# Shaping a helical minibinder against SH3 domain-binding glutamic acid-rich-like protein

The starting design is a 75-residue minibinder that lays its second helix across a loop-rich face of its target, SH3 domain-binding glutamic acid-rich-like protein.

Target sequence: MVIRVYIASSSGSTAIKKKQQDVLGFLEANKIGFEEKDIAANEENRKWMRENVPEESRPATGNPLPPQIFNECQYRGDYDAFFEARENNAVYAFLGLTAPPGSKEAQALAQQQA

Starting design: PSEEEERRRYVRRMWEALERNAGRLSEREREDIESFIVYYELGDIPDPEEALRIIERRFAGYPEARRMLREVFEQ

The two are predicted to dock like this:
Amino acid sequence: MVIRVYIASSSGSTAIKKKQQDVLGFLEANKIGFEEKDIAANEENRKWMRENVPEESRPATGNPLPPQIFNECQYRGDYDAFFEARENNAVYAFLGLTAPPGSKEAQALAQQQA
Amino acid sequence: PSEEEERRRYVRRMWEALERNAGRLSEREREDIESFIVYYELGDIPDPEEALRIIERRFAGYPEARRMLREVFEQ
């Protein structure tokens, strides 16, 4: 399974740059494999992101904003969904991955099942 | 000035206008404006004339946002 993060490498928005860095930095720190899909330099990536983000995850009148997170081609969520998952120790589940044995997330899940 | 310089100038003006007006805009309005700016910057909106047409159509229900963006392109 490959996590794909759609980002704009040349965005003029400080807020968007920070959100993108928070997502990518978390994945790197936890050694989660991922690909960056740059929508600034690549029109096919931009078109694909626009077409594959669910309507409820879009601005009311516009196209979706990066970062957008997929597992392969399956939509997982935007920055707000990622942030919420991180706050709840549920990032692996959010990504559609199995939490590593011995991790806080794996322990929390085991406690819920007990 | 080249088309690229002109585009960068309008993008800068829109971000500055958004920052100045953020307190008068809802979170949803700000997100819609951000989307417009990003996609103009990326070239999906090819020129200021098309930008103005989209502003009038897309922000018809958001008079404050529409006025803010119109002013950027009309001086």
């Amino acid at each position: 399974m490959v996590i794909r993060v759609y980002i704009a490498s040349s965005s003029g928005s400080t807020a968007i740059k920070k959100k993108q860095q928070d997502v990518l930095g978390f994945l790197e720190a936890n050694k989660i494999g991922f690909e960056e899909k740059d929508i600034a330099a690549n029109e096919e990536n931009r078109k694909w992101m626009r077409e594959n983000v669910p309507e409820e995850s879009r601005p009311a009148t516009g196209n979706p904003l990066p970062p957008q997170i997929f597992n392969e081609c399956q939509y997982r969520g935007d920055y707000d969904a990622f942030f919420e998952a991180r706050e709840n120790n549920a990032v692996y589940a959010f990504l559609g991955l199995t939490a590593p044995p011995g991790s806080k997330e794996a322990q929390a899940l085991a406690q819920q099942q007990a | 000035p080249s088309e690229e310089e002109e585009r960068r100038r309008y993008v800068r003006r829109m971000w500055e206008a958004l920052e100045r007006n953020a307190g008068r805009l809802s979170e949803r309005e700000r997100e819609d404006i951000e989307s417009f700016i990003v996609y103009y910057e990326l070239g999906d909106i090819p020129d200021p004339e098309e930008a103005l047409r989209i502003i009038e159509r897309r922000f018809a229900g958001y008079p404050e946002a529409r006025r803010m963006l119109r002013e950027v392109f009309e001086q």

Along that helix, binder D32 and S35 hydrogen-bond to the target loop running from P59 to P66, Y39 rests against target R46 and R50, and L42 meets target I39 and A40. Binder W15 and R58 reach in from the first and third helices. Every structure and outcome here reflects a computational model's picture of the interface, and none is a laboratory measurement.

## The second helix

The first trial changes the binder from E to D at position 29, L to W at position 42 and Y to F at position 62. Together, these replacements are expected to enhance affinity, and the variant becomes the working design. W42 keeps leucine's contacts with target I39, A40 and R46, reaches A8 and P66, and adds hydrogen bonds to the S10 backbone and R46. Binder D29 and F62 make no lasting contact, so the larger ring is the likeliest contributor, though this trial does not isolate it.

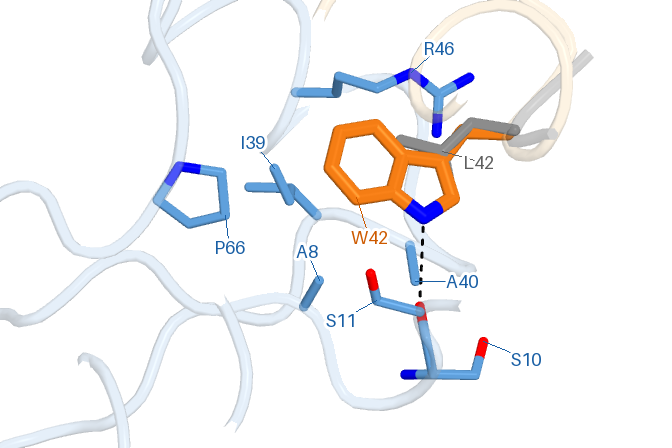
L to W at position 42, with the old side chain gray, the new one orange and target residues, including S10, I39 and R46, blue. Dashes in these pictures mark polar contacts in a single prediction; the text counts only contacts that most of the models share.

Next come E to Q at position 34, S to D at position 35 and E to F at position 41. Expected affinity falls sharply. The original residues hydrogen-bond to target S13, the N63 backbone and the G12 backbone, respectively. The variant cannot be placed reliably, and the loss cannot be assigned to any one replacement.

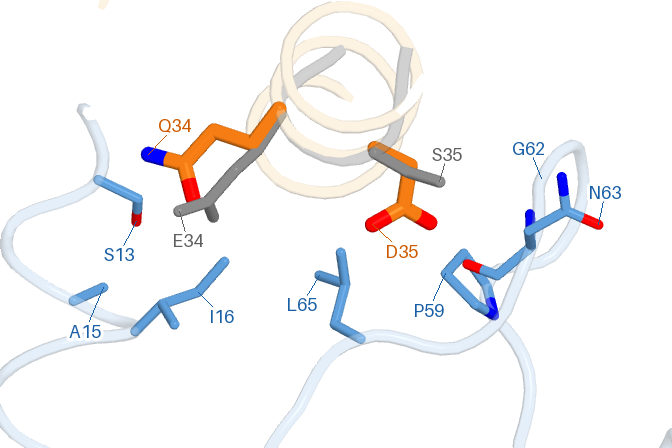
E to Q at position 34 and S to D at position 35, overlaid on the earlier pose near target S13, I16 and N63.

Replacing Y with M at position 39 is expected to reduce affinity greatly. Tyrosine lies against target R46, R50 and N63 and hydrogen-bonds to the P64 backbone. Methionine has neither ring nor hydroxyl, which may explain why no dependable pose emerges.

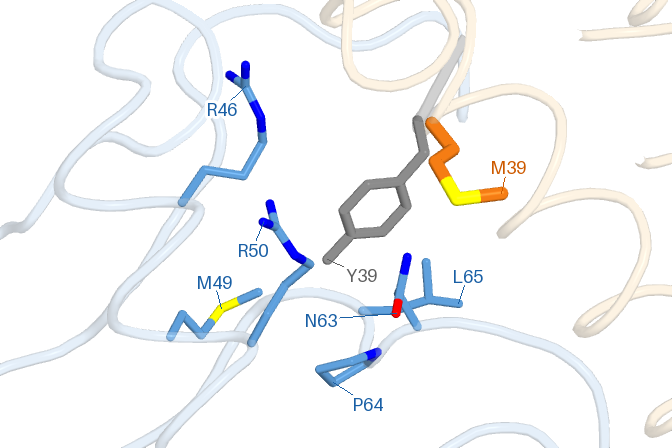
Y to M at position 39, overlaid on the earlier pose beside target R46, R50 and P64.

With W to K at position 42, predicted affinity drops steeply. Tryptophan covers a largely nonpolar patch formed by target A8, I39, A40 and P66. Lysine would bring a positive charge there, next to target R46, a plausible mismatch, although the variant's placement is uncertain.

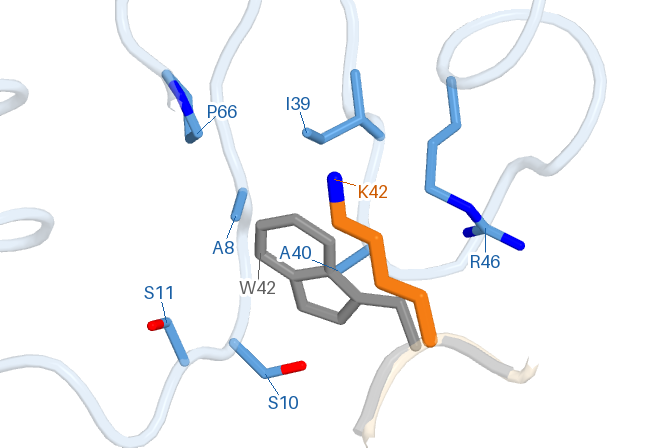
W to K at position 42, superimposed on the earlier pose among target A8, I39 and R46.

A trial of E to Y at position 34 gives a large expected reduction in affinity. Glutamate hydrogen-bonds to target S13 and leans on I16. A bulky ring may fit poorly there, but the model offers no trustworthy arrangement to confirm this.

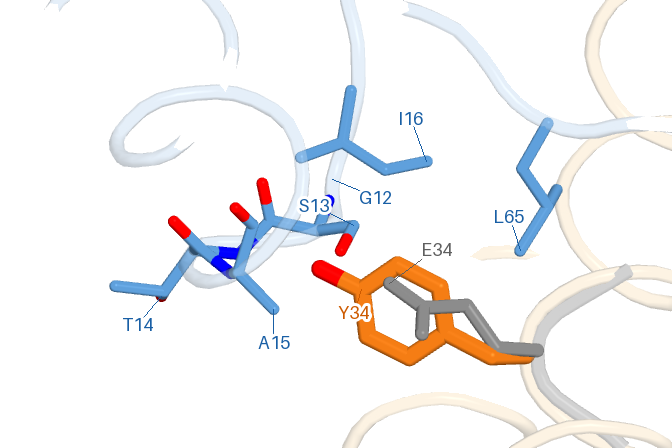
E to Y at position 34, set onto the earlier pose near target S13 and I16.

Changing W to Q at position 42 is also expected to reduce affinity severely. Again the binder's position is unresolved. Glutamine is neutral, so charge alone seems unlikely to account for the lysine result: both replacements give up the broad aromatic surface.

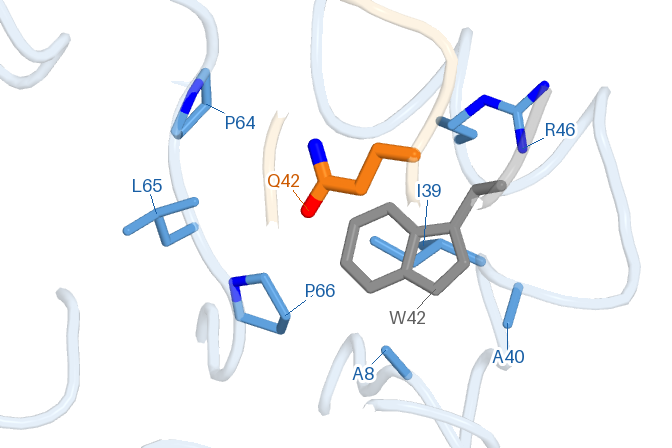
W to Q at position 42, with target I39, A40, R46 and P66.

## Around the target's P59 to P66 loop

In the third helix, R to T at position 58 is expected to enhance affinity, and it joins the working design. Arginine's hydrogen bond to the target T61 backbone disappears, while threonine sits against both A60 and T61. Binder S35 gains a hydrogen bond to target T61, suggesting that the shorter side chain lets this region settle differently.

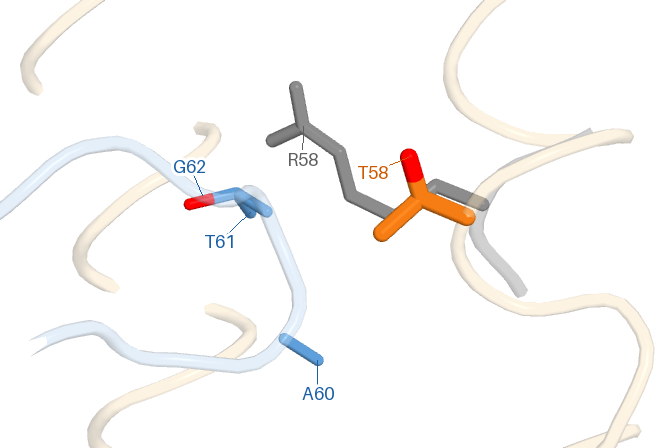
R to T at position 58, beside target A60, T61 and G62.

The next replacement, Y to F at position 39, greatly reduces predicted affinity. No convincing pose remains even though the ring is retained. Only the hydroxyl is missing, which points to the importance of its hydrogen bond with the target P64 backbone.

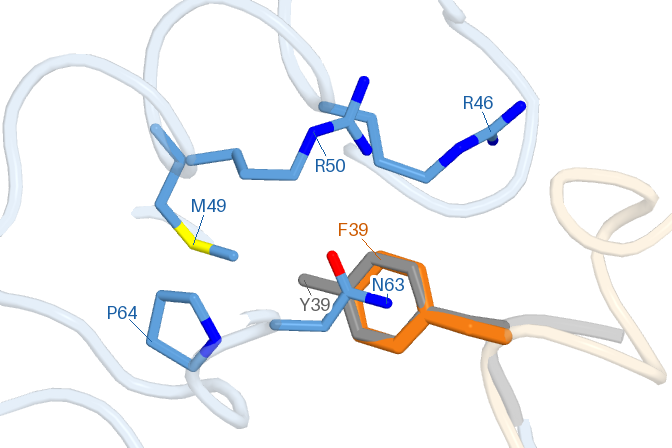
Y to F at position 39, with target R46, R50, N63 and P64.

Pairing V to L at position 38 with Y to M at position 39 is expected to reduce affinity. Leucine, like valine, only grazes the target. Methionine touches target T61 and N63, giving up R46, R50 and P64, while binder E41 and W42 lose hydrogen bonds. The penalty is milder than for methionine alone, but the working design has changed too, so leucine cannot be credited.

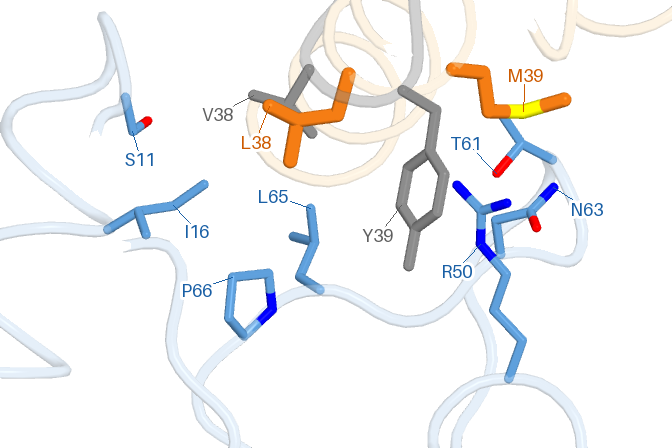
V to L at position 38 and Y to M at position 39, near target I16, T61, N63 and L65.

## The flanks and outer surface

On the first helix, W to F at position 15 brings an expected gain in affinity and is carried forward. Both rings rest on target G12 and S13, so the contacts do not explain the difference.

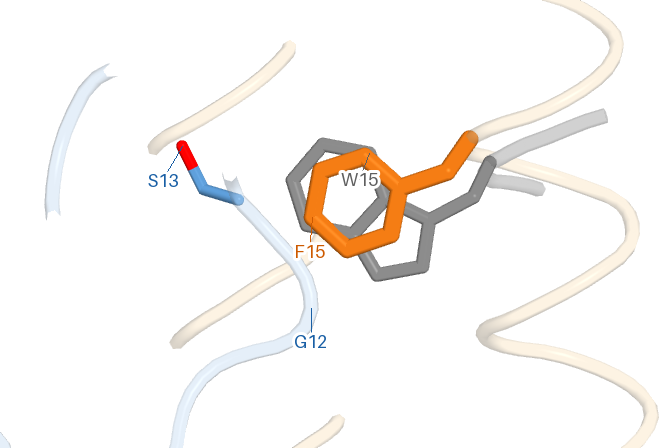
W to F at position 15, against target G12 and S13.

Another trial combines D to P at position 32 with T to R at position 58. The pair is expected to enhance affinity, and both enter the working design. Proline trades aspartate's hydrogen bond to the target A60 backbone for nonpolar contact with P59, and the restored arginine lies along target T61 and G62. Binder E31 also meets target P59, losing its salt bridge to K19. Since threonine was favored earlier, proline may drive the gain or alter what suits position 58, but it is not tested alone.

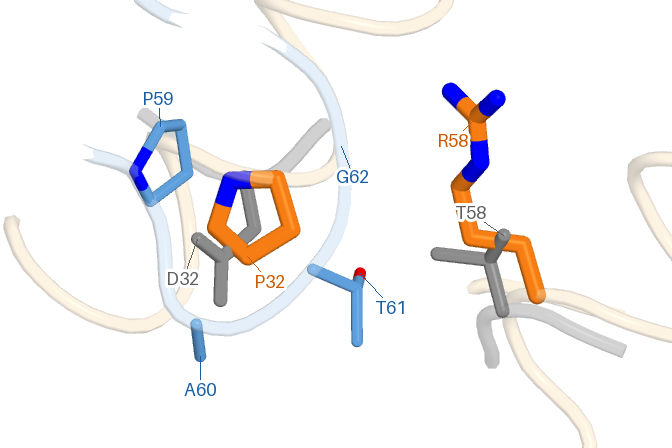
D to P at position 32 and T to R at position 58, along target P59, A60, T61 and G62.

Switching E to R at position 3 leaves expected affinity about the same. Neither side chain engages the target steadily, and the working design keeps glutamate.

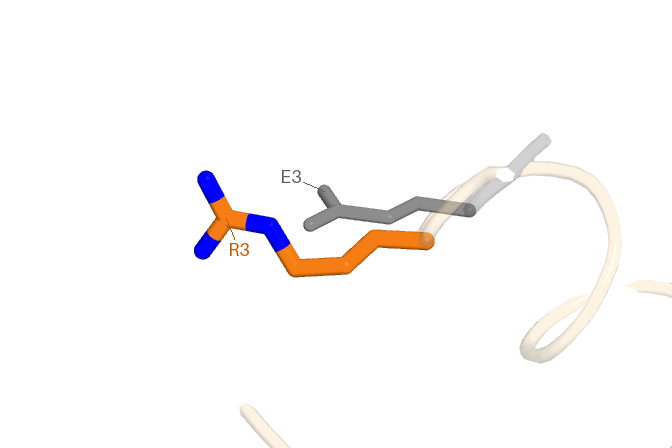
E to R at position 3, with no target residue near enough to draw.

Likewise, P to K at position 46 makes little difference to predicted affinity. This binder loop position has no stable target contact either way, and proline stays.

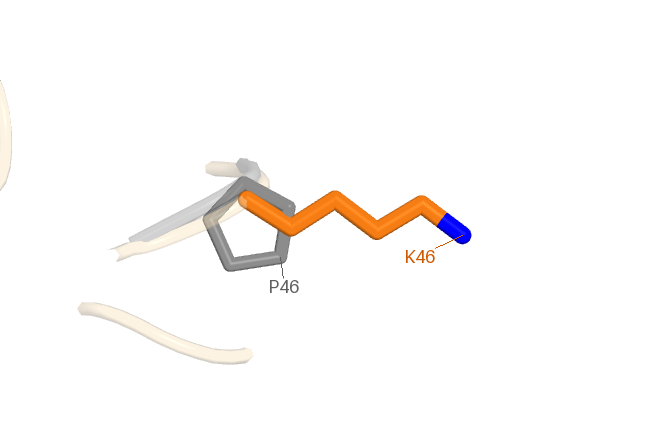
P to K at position 46, with no target residue in close range.

## Along the second helix and beyond

Going from E to D at position 31 is expected to reduce affinity strongly. Glutamate rests on target P59, whereas aspartate merely brushes A15. The binder shifts, its P32 leaves target P59, and its E27 loses a salt bridge to target K19. With charge unchanged, side-chain reach is a likely factor.

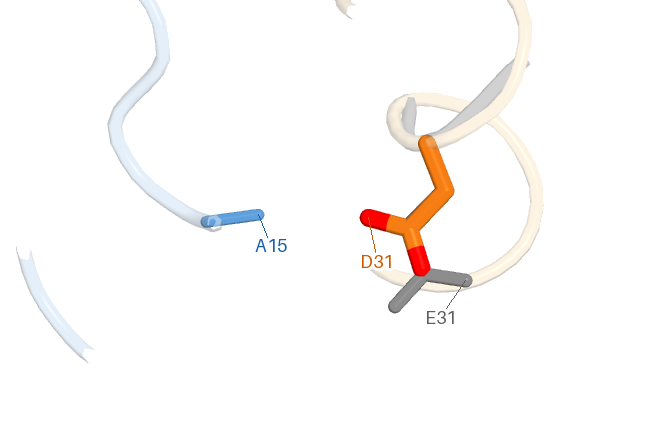
E to D at position 31 near target A15, with the old binder overlaid on the new pose.

For E to L at position 41, the prediction is a large loss of affinity. Leucine still touches target S11, but the hydrogen bond to the G12 backbone is gone and the binder moves. That polar link probably helps hold the helix in register.

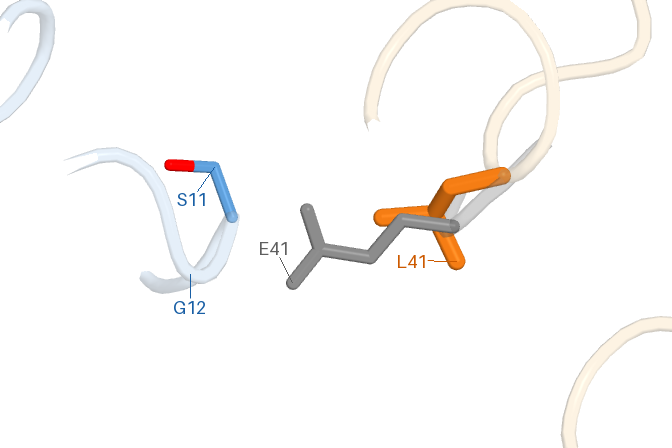
E to L at position 41, beside target S11 and G12.

Combining W to L at position 42 with D to S at position 44 is expected to reduce affinity substantially. Leucine loses target A8, S10 and P66. Serine hydrogen-bonds to target R46 but cannot replace aspartate's salt bridges to R46 and R50. Either loss could matter.

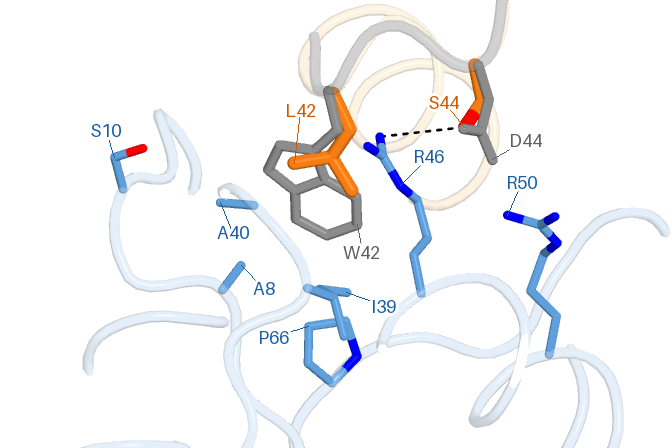
W to L at position 42 and D to S at position 44, with target A8, R46, R50 and P66.

Back on the first helix, E to R at position 6 has essentially no effect on expected affinity. Neither residue holds a contact with the target, and the replacement is not kept.

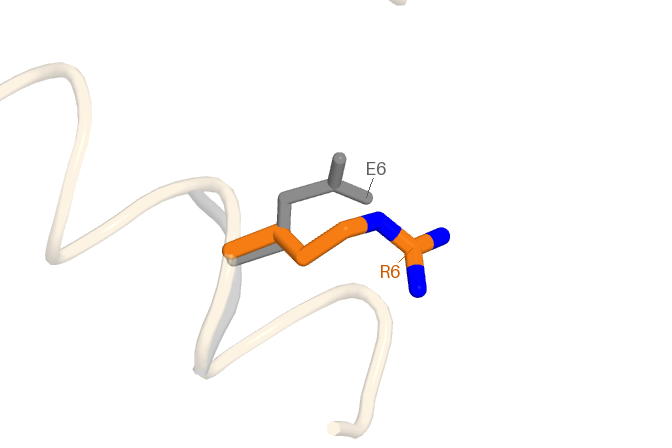
E to R at position 6, with no target residue close enough to show.

## What the target asks of a binder

The best design carries F15, D29, P32, W42 and F62, with position 58 back at arginine. Its predicted affinity is far above that of the start, and its interface is modelled with confidence.

Final design: PSEEEERRRYVRRMFEALERNAGRLSERDREPIESFIVYYEWGDIPDPEEALRIIERRFAGFPEARRMLREVFEQ

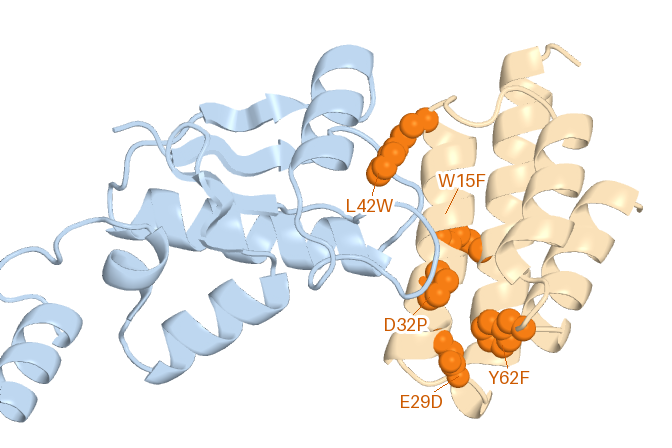
The whole final complex, with the target pale blue, the binder pale orange and side chains that differ from the start as orange spheres.

The predictions favor an interface carried by two aromatic residues on the binder's second helix. Position 42 calls for tryptophan, covering target A8, I39, A40 and P66. Position 39 calls for tyrosine, with its ring against target R46 and R50 and its hydroxyl available to the P64 backbone.

Around them, the favored design has glutamates at positions 31, 34 and 41, reaching target P59, S13 and G12, respectively, and phenylalanine at position 15. Proline at position 32, against target P59, and aspartate at position 44, facing the two target arginines, also appear suitable, though both are tested only in combinations.

The predictions argue against removing the hydroxyl at position 39, putting a smaller or charged residue at 42, shortening the side chain at 31, or placing tyrosine at 34 or leucine at 41. Adding positive charge away from the interface, at binder positions 3, 6 or 46, is expected to change little.